# Nanobody design against an Aeromonas WYL domain-containing protein

The target, a WYL domain-containing protein from Aeromonas: MVGVSEGRLQAYPLSHIALVELSQQTFTRDALIQRQIDTDPTLWRSGMIEVLLKASAAIAINFQHRPLLPEQEIVKTLDDGSLLLSSRVLDANQILPVIKSWMPGLTVISPGFIHEQIVRDLRHLLTLMSQAPP

The starting nanobody (VHH): QVQLVESGGGLVQAGGSLRLSCAASGSISGDSTRGWYRQAPGKQRELVATITDEGLINYADSVKGRFTISRDNAKNTVYLQMNSLKPEDTAVYYCRHKLVRYGILNSYWGQGTQVTVSS

Computed backbone of the complex, before any changes:
């Protein structure tokens, strides 16, 4: 009956229009009930993105002690001691400082466009660091 | 697709107790975390408690020692035992089920159940 899936497609900027079209495509007669099950449509329309991250086993305890990411939640403890984490953010810039602080143990898994933004920013940093030899 | 149905809300006097239940149906395979969130009028939704498949439990500071999250995997049900209720606990309580499959995070929400704590 009732559930709303947050996939990576719903978090993209183009997805405002695509979300409206997807809502219309999924809004058959039963889909009107599904629309009501989005118990916080303002969260869906706030532009917030839920990001999946992995923290390596070496740093996992630090994320268990206290939240280090915006709206951090622990999703799963993996068999090797690493963690899957979620964080709710407006954009990748809210996550990047934490990635830098815990490098190389903290990575973004999804959504893809956030992952790509993080990689792009880190690659840019690497390029700048390589251009200025002492 | 996961469907979540909450029950157990209602009106209770301060100091009283309620037990919320959230039954899940549909495809629930994969790595998951279940939890309770609440939203009071005019406020943002906030985390109350979560439990992972591995049994790791987290509580919001405001409910520690008063609320207990638990689950019954055979019934695909998660519970929130709320003791020593205060008027500030008045909110709509939502069950949430996070599922990770193939690197994709999916989140499912219940319709919510009203909890009202009178002074």
């Amino acid at each position: 009956m009732v559930g709303v899936s947050e996939g990576r497609l719903q978090a993209y900027p183009l997805s405002h229009i695509a979300l409206v079209e997807l809502s219309q495509q999924t809004f058959t007669r039963d889909a009107l009930i599904q629309r009501q099950i989005d118990t916080d449509p303002t969260l869906w329309r706030s532009g917030m993105i839920e990001v999946l991250l992995k923290a390596s086993a070496a740093i996992a305890i630090n994320f268990q002690h206290r939240p280090l990411l915006p709206e951090q939640e622990i999703v799963k403890t993996l068999d090797d001691g690493s963690l899957l984490l979620s964080s709710r953010v407006l954009d990748a810039n809210q996550i990047l400082p934490v990635i830098k602080s815990w490098m190389p143990g903290l990575t973004v898994i999804s959504p893809g466009f956030i992952h790509e933004q993080i990689v792009r920013d880190l690659r840019h940093l690497l390029t700048l660091m390589s251009q200025a030899p002492p | 697709q996961v469907q979540l149905v909450e029950s157990g809300g209602g009106l209770v006097q301060a100091g009283g107790s309620l037990r919320l239940s959230c039954a899940a149906s549909g495809s629930i395979s994969g790595d998951s975390t279940r939890g309770w969130y609440r939203q009071a009028p005019g406020k943002q939704r906030e985390l109350v408690a979560t439990i992972t498949d591995e049994g790791l439990i987290n509580y919001a500071d405001s409910v520690k020692g008063r609320f207990t999250i638990s689950r019954d995997n055979a019934k695909n049900t998660v519970y929130l035992q709320m003791n020593s209720l205060k008027p500030e606990d008045t909110a709509v309580y939502y069950c949430r089920h996070k599922l990770v499959r193939y690197g994709i995070l999916n989140s499912y929400w219940g319709q919510g159940t009203q909890v009202t704590v009178s002074s």

The site lies mostly on target strands, which present acidic E50 and E73, basic K76, hydrophobic L52, I74, V75, L84 and I109, and polar T77, S86 and S110. Target helices add P41, W44 and Q64.

Numbering is sequential along each chain and follows no antibody scheme. All structures and binding effects here are computed predictions, not measurements. Each variant is made from, and compared with, the best design so far, called the baseline.

## 1. K98E and S107M

Binding-wise, this variant is predicted to be severely impaired. In CDR3, binder K98 forms salt bridges with target E50 and E73 and a hydrogen bond with S86, while binder S107 has no stable contact. The variant yields no reliable pose. Glutamate probably repels the two acids, although the substitutions are not separated here.

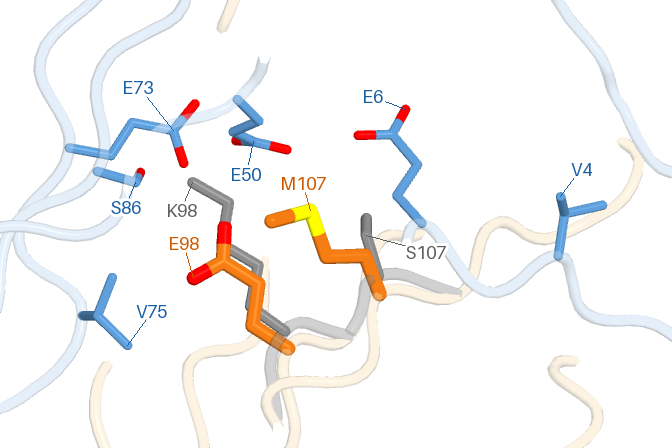
K98E and S107M overlaid on the earlier pose, with old side chains gray, new ones orange, and target E50, E73, V75 and S86 blue. In every panel, a dashed line is a polar contact in that particular model; a bond that most other predictions lack is treated as absent in the text.

## 2. K98V

The predicted consequence of K98V for complex formation is a large loss. Valine cannot replace lysine's bonds to target E50, E73 and S86, and again no convincing pose emerges. Since valine is neutral, losing the lysine appears damaging even without added repulsion.

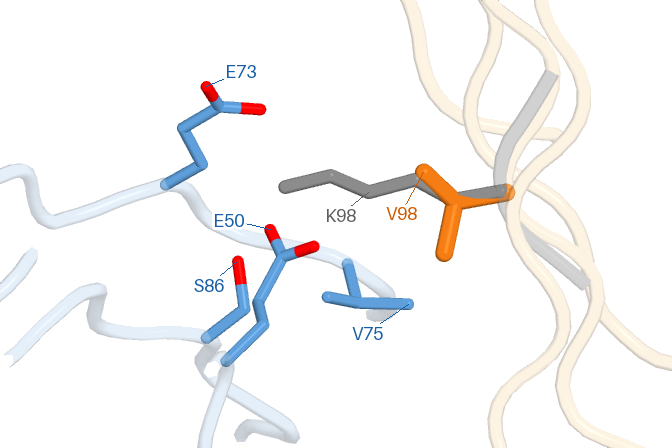
K98V overlaid on the earlier pose, beside target E50, E73, V75 and S86.

## 3. S107A and Y108Q

Should S107A and Y108Q be made, target recognition is expected to stay about the same. Neither CDR3 position has a stable contact beforehand; afterwards A107 rests against target E50, while Q108 still has none. In the shifted pose, binder Q39 and R45 meet target W44, and R45 pairs with target E71, but binder T33 loses its hydrogen bond to the target V75 backbone. These changes may cancel, and the starting design remains the baseline.

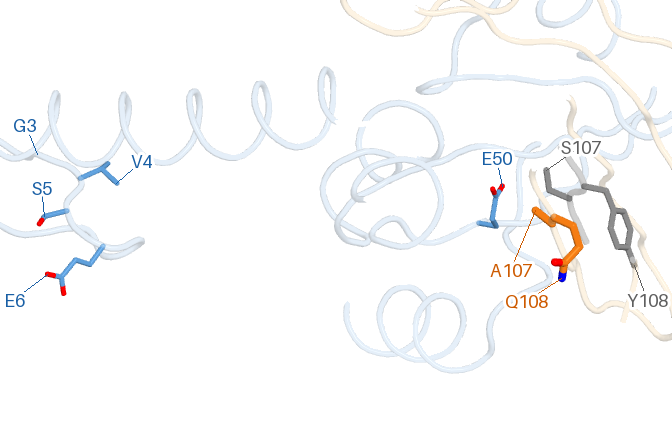
S107A and Y108Q with target V4, S5, E6 and E50.

## 4. S32D and Y108K

In predicted binding, this variant is improved. Binder S32 in CDR1 only grazes target V75, whereas D32 packs against V75 and K76 and forms a salt bridge with K76. The pose moves, and binder D31 gives up its own bridge to that lysine. Position 108 has no lasting contact before or after. A better-placed charge pair is a plausible cause, but neither substitution is tested alone. Both enter the baseline.

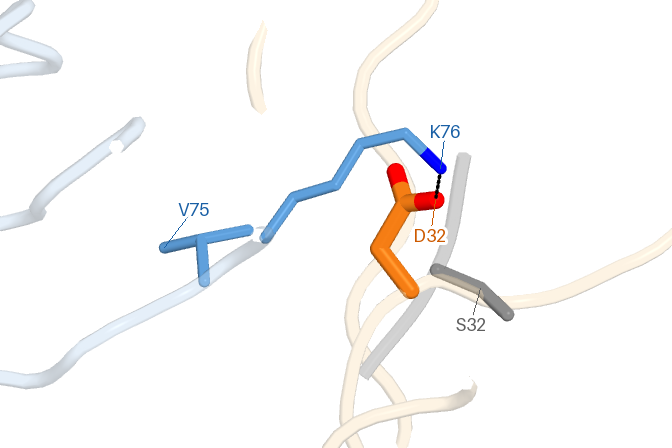
S32D with target V75 and K76.

## 5. N58R

For complex formation, N58R means a predicted loss. Both asparagine and arginine at this CDR2 position merely brush target Q64 and I74. The pose shifts, and binder W109 loses contact with target T42. The longer, charged side chain may disturb the fit without gaining a partner.

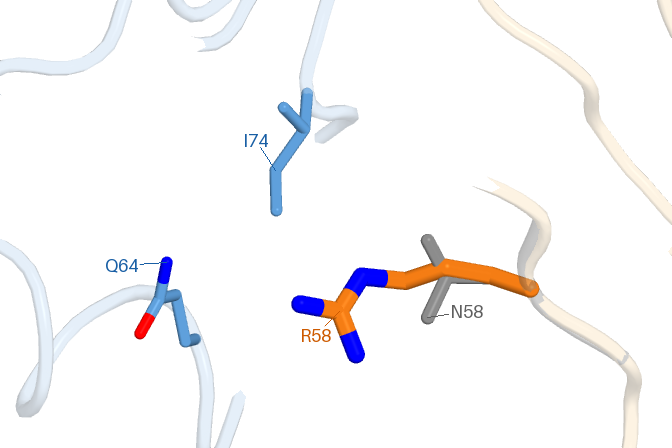
N58R near target Q64 and I74, with the old binder overlaid on the new pose.

## 6. L56I

With L56I, recognition is predicted to continue largely unaltered. In CDR2, leucine packs against target I74, while isoleucine only skims Q64, I74 and T77. Binder W109 also loses contact with target P41. The differently branched side chain seems tolerated, but is not carried forward.

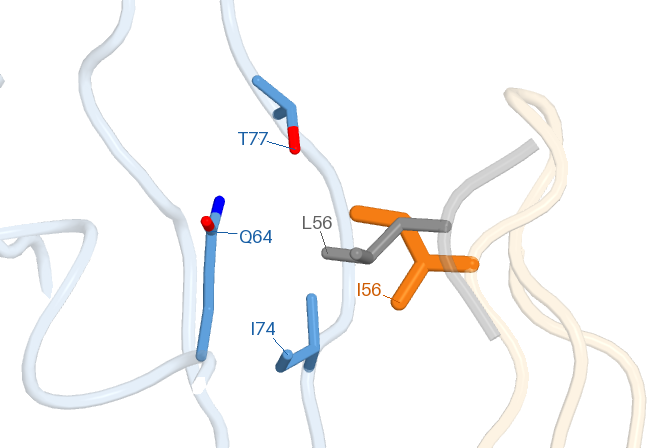
L56I with target Q64, I74 and T77.

## 7. R96F

Binding-wise, the R96F variant is modelled as impaired. This CDR3 position trades a salt bridge with target E50 for packing against E73. As the pose moves, binder R45, K98 and S107 gain contacts with target E71, E73 and E50, respectively, while binder W109 leaves target P41 and T42. An aromatic ring apparently suits this acidic patch less well than a positive charge.

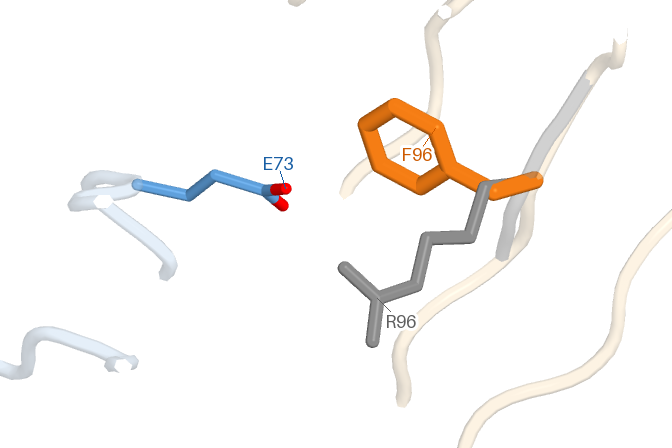
R96F near target E73, with the old binder overlaid on the new pose.

## 8. S107Q

The computed effect of S107Q on complex formation is a loss. Unlike serine, glutamine hydrogen-bonds to target E50, but the pose shifts and binder D32 loses both its packing and its bridge to target K76. Binder D53 and R96 gain bridges to target K76 and E73, respectively, although R96 also nears the like-charged target R88. The new bonds seem not to repay the disruption.

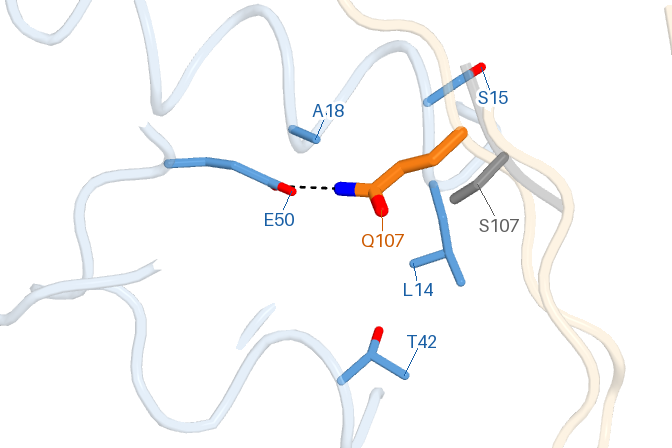
S107Q with target L14, S15, A18, T42 and E50.

## 9. L56H and R96N

Should L56H and R96N be made, recognition is predicted to deteriorate sharply. In the baseline, binder L56 lies against target I74 and binder R96 pairs with target E50; the variant has no dependable pose. Removing a hydrophobic contact and a charge together could explain this, but the share of each is unknown.

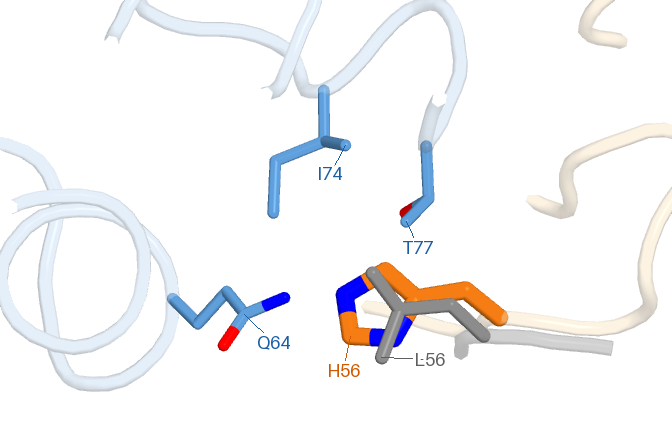
L56H with target Q64, I74 and T77.

## 10. E54S

Predicted binding is improved in the E54S variant. Binder E54 in CDR2 bridges to target K76, packs against T77 and hydrogen-bonds to its backbone. Serine keeps only a light touch on T77, while neighbouring binder D53 takes up a bridge to K76. Less crowding of acids around one lysine may help, but the contacts alone do not explain the gain. E54S joins the baseline.

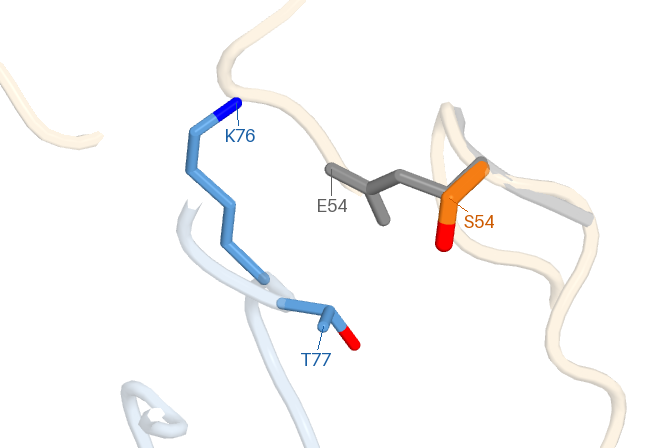
E54S with target K76 and T77.

## 11. L56I in the S54 background

L56I makes essentially no predicted difference to complex formation. Leucine now packs against target Q64 and I74, and isoleucine retains only I74. Binder D53 also loses its bridge to target K76, which suggests that this bridge is not the whole benefit of E54S. The baseline keeps leucine.

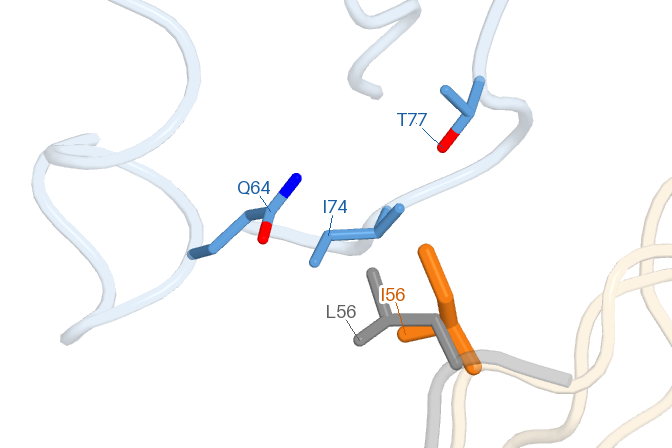
L56I with target Q64, I74 and T77.

## 12. T33Q

Once T33Q is made, recognition is expected to improve. Threonine in CDR1 hydrogen-bonds to the target V75 backbone. Glutamine instead bonds to target E73 and the I74 backbone and packs against V75, which binder K98 now meets too. Its longer reach and amide group probably fit this strand better. T33Q is carried forward.

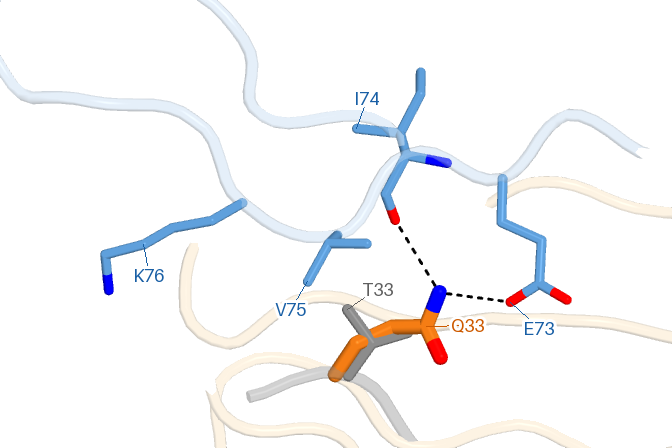
T33Q with target E73, I74, V75 and K76.

## 13. G103D

In terms of binding, G103D is predicted to be impaired. Binder G103 in CDR3 uses its backbone to hydrogen-bond to target S110. Aspartate loses that bond and lies against target I109 in a shifted pose. A side chain here may prevent the loop's close approach.

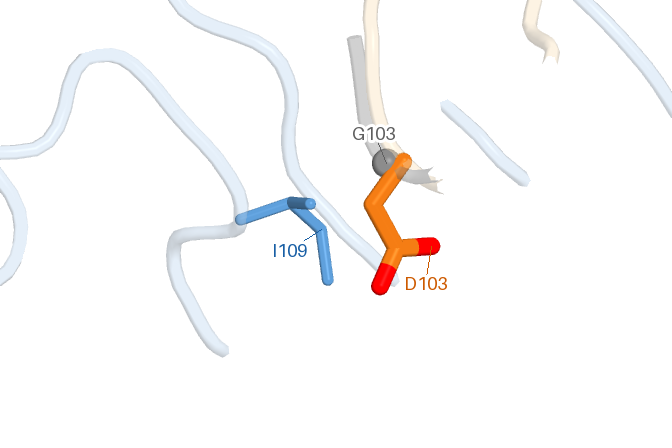
G103D near target I109, with the old binder overlaid on the new pose.

## 14. T50V

The predicted consequence of T50V for complex formation is a large loss. Binder T50 in CDR2 has only glancing contact with target E73, yet the variant gives no reliable pose. Valine swaps a hydroxyl for a methyl, so polarity may matter here, though so slight a contact does not explain the result.

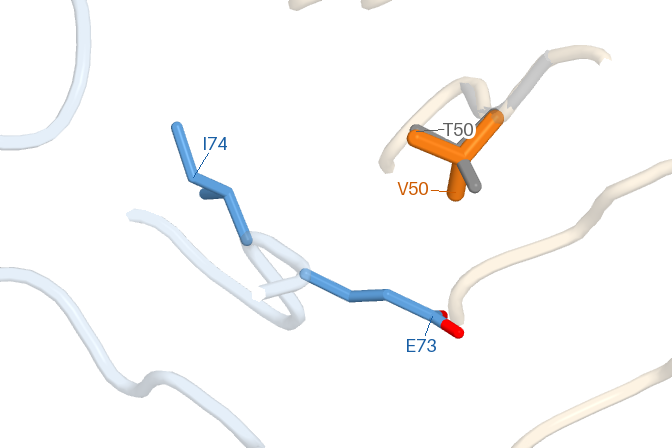
T50V overlaid on the earlier pose, beside target E73 and I74.

## 15. G103R

Should G103R be made, recognition is expected to deteriorate greatly. Arginine exchanges the backbone bond to target S110 for packing against I109, and binder D32 gains contact with target V75. Since both charges fare poorly at position 103, the likely problem is losing glycine's small size or backbone freedom.

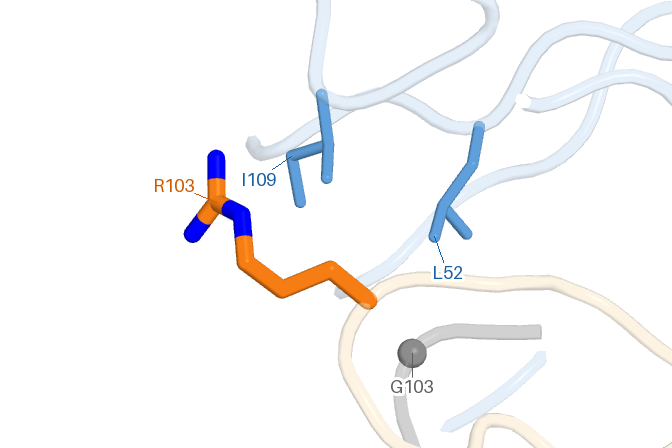
G103R with target L52 and I109.

## The final design and what the target wants

The best design carries S32D, T33Q, E54S and Y108K. It has a confidently modelled interface and is predicted to bind far better than the starting nanobody.

Its sequence: QVQLVESGGGLVQAGGSLRLSCAASGSISGDDQRGWYRQAPGKQRELVATITDSGLINYADSVKGRFTISRDNAKNTVYLQMNSLKPEDTAVYYCRHKLVRYGILNSKWGQGTQVTVSS

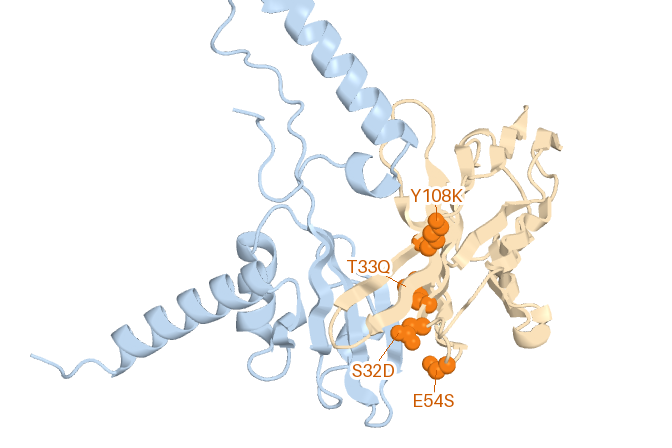
The final complex, with the target pale blue, the binder pale orange and the substituted side chains as orange spheres.

The predictions favor positive side chains at binder positions 96 and 98, facing the acidic patch of target E50 and E73. Along the target strand from E73 to T77, they favor a hydrogen-bonding glutamine at binder position 33 and serine over glutamate at 54. Binder D32, introduced only together with K108, supplies an acidic partner for target K76, as does binder D53.

Hydrophobic packing surrounds these polar contacts. Binder L56 covers target I74, with isoleucine about as good. The model also places binder V100 against target L52 and L84, binder Y37 and L47 against target E73, and binder R45 and W109 against target P41, although these positions are untested.

The predictions argue for keeping binder G103 and T50, and against removing the charge at 96 or 98 or introducing arginine at 58 or glutamine at 107. An added contact appears useful only when the rest of the interface can accommodate it.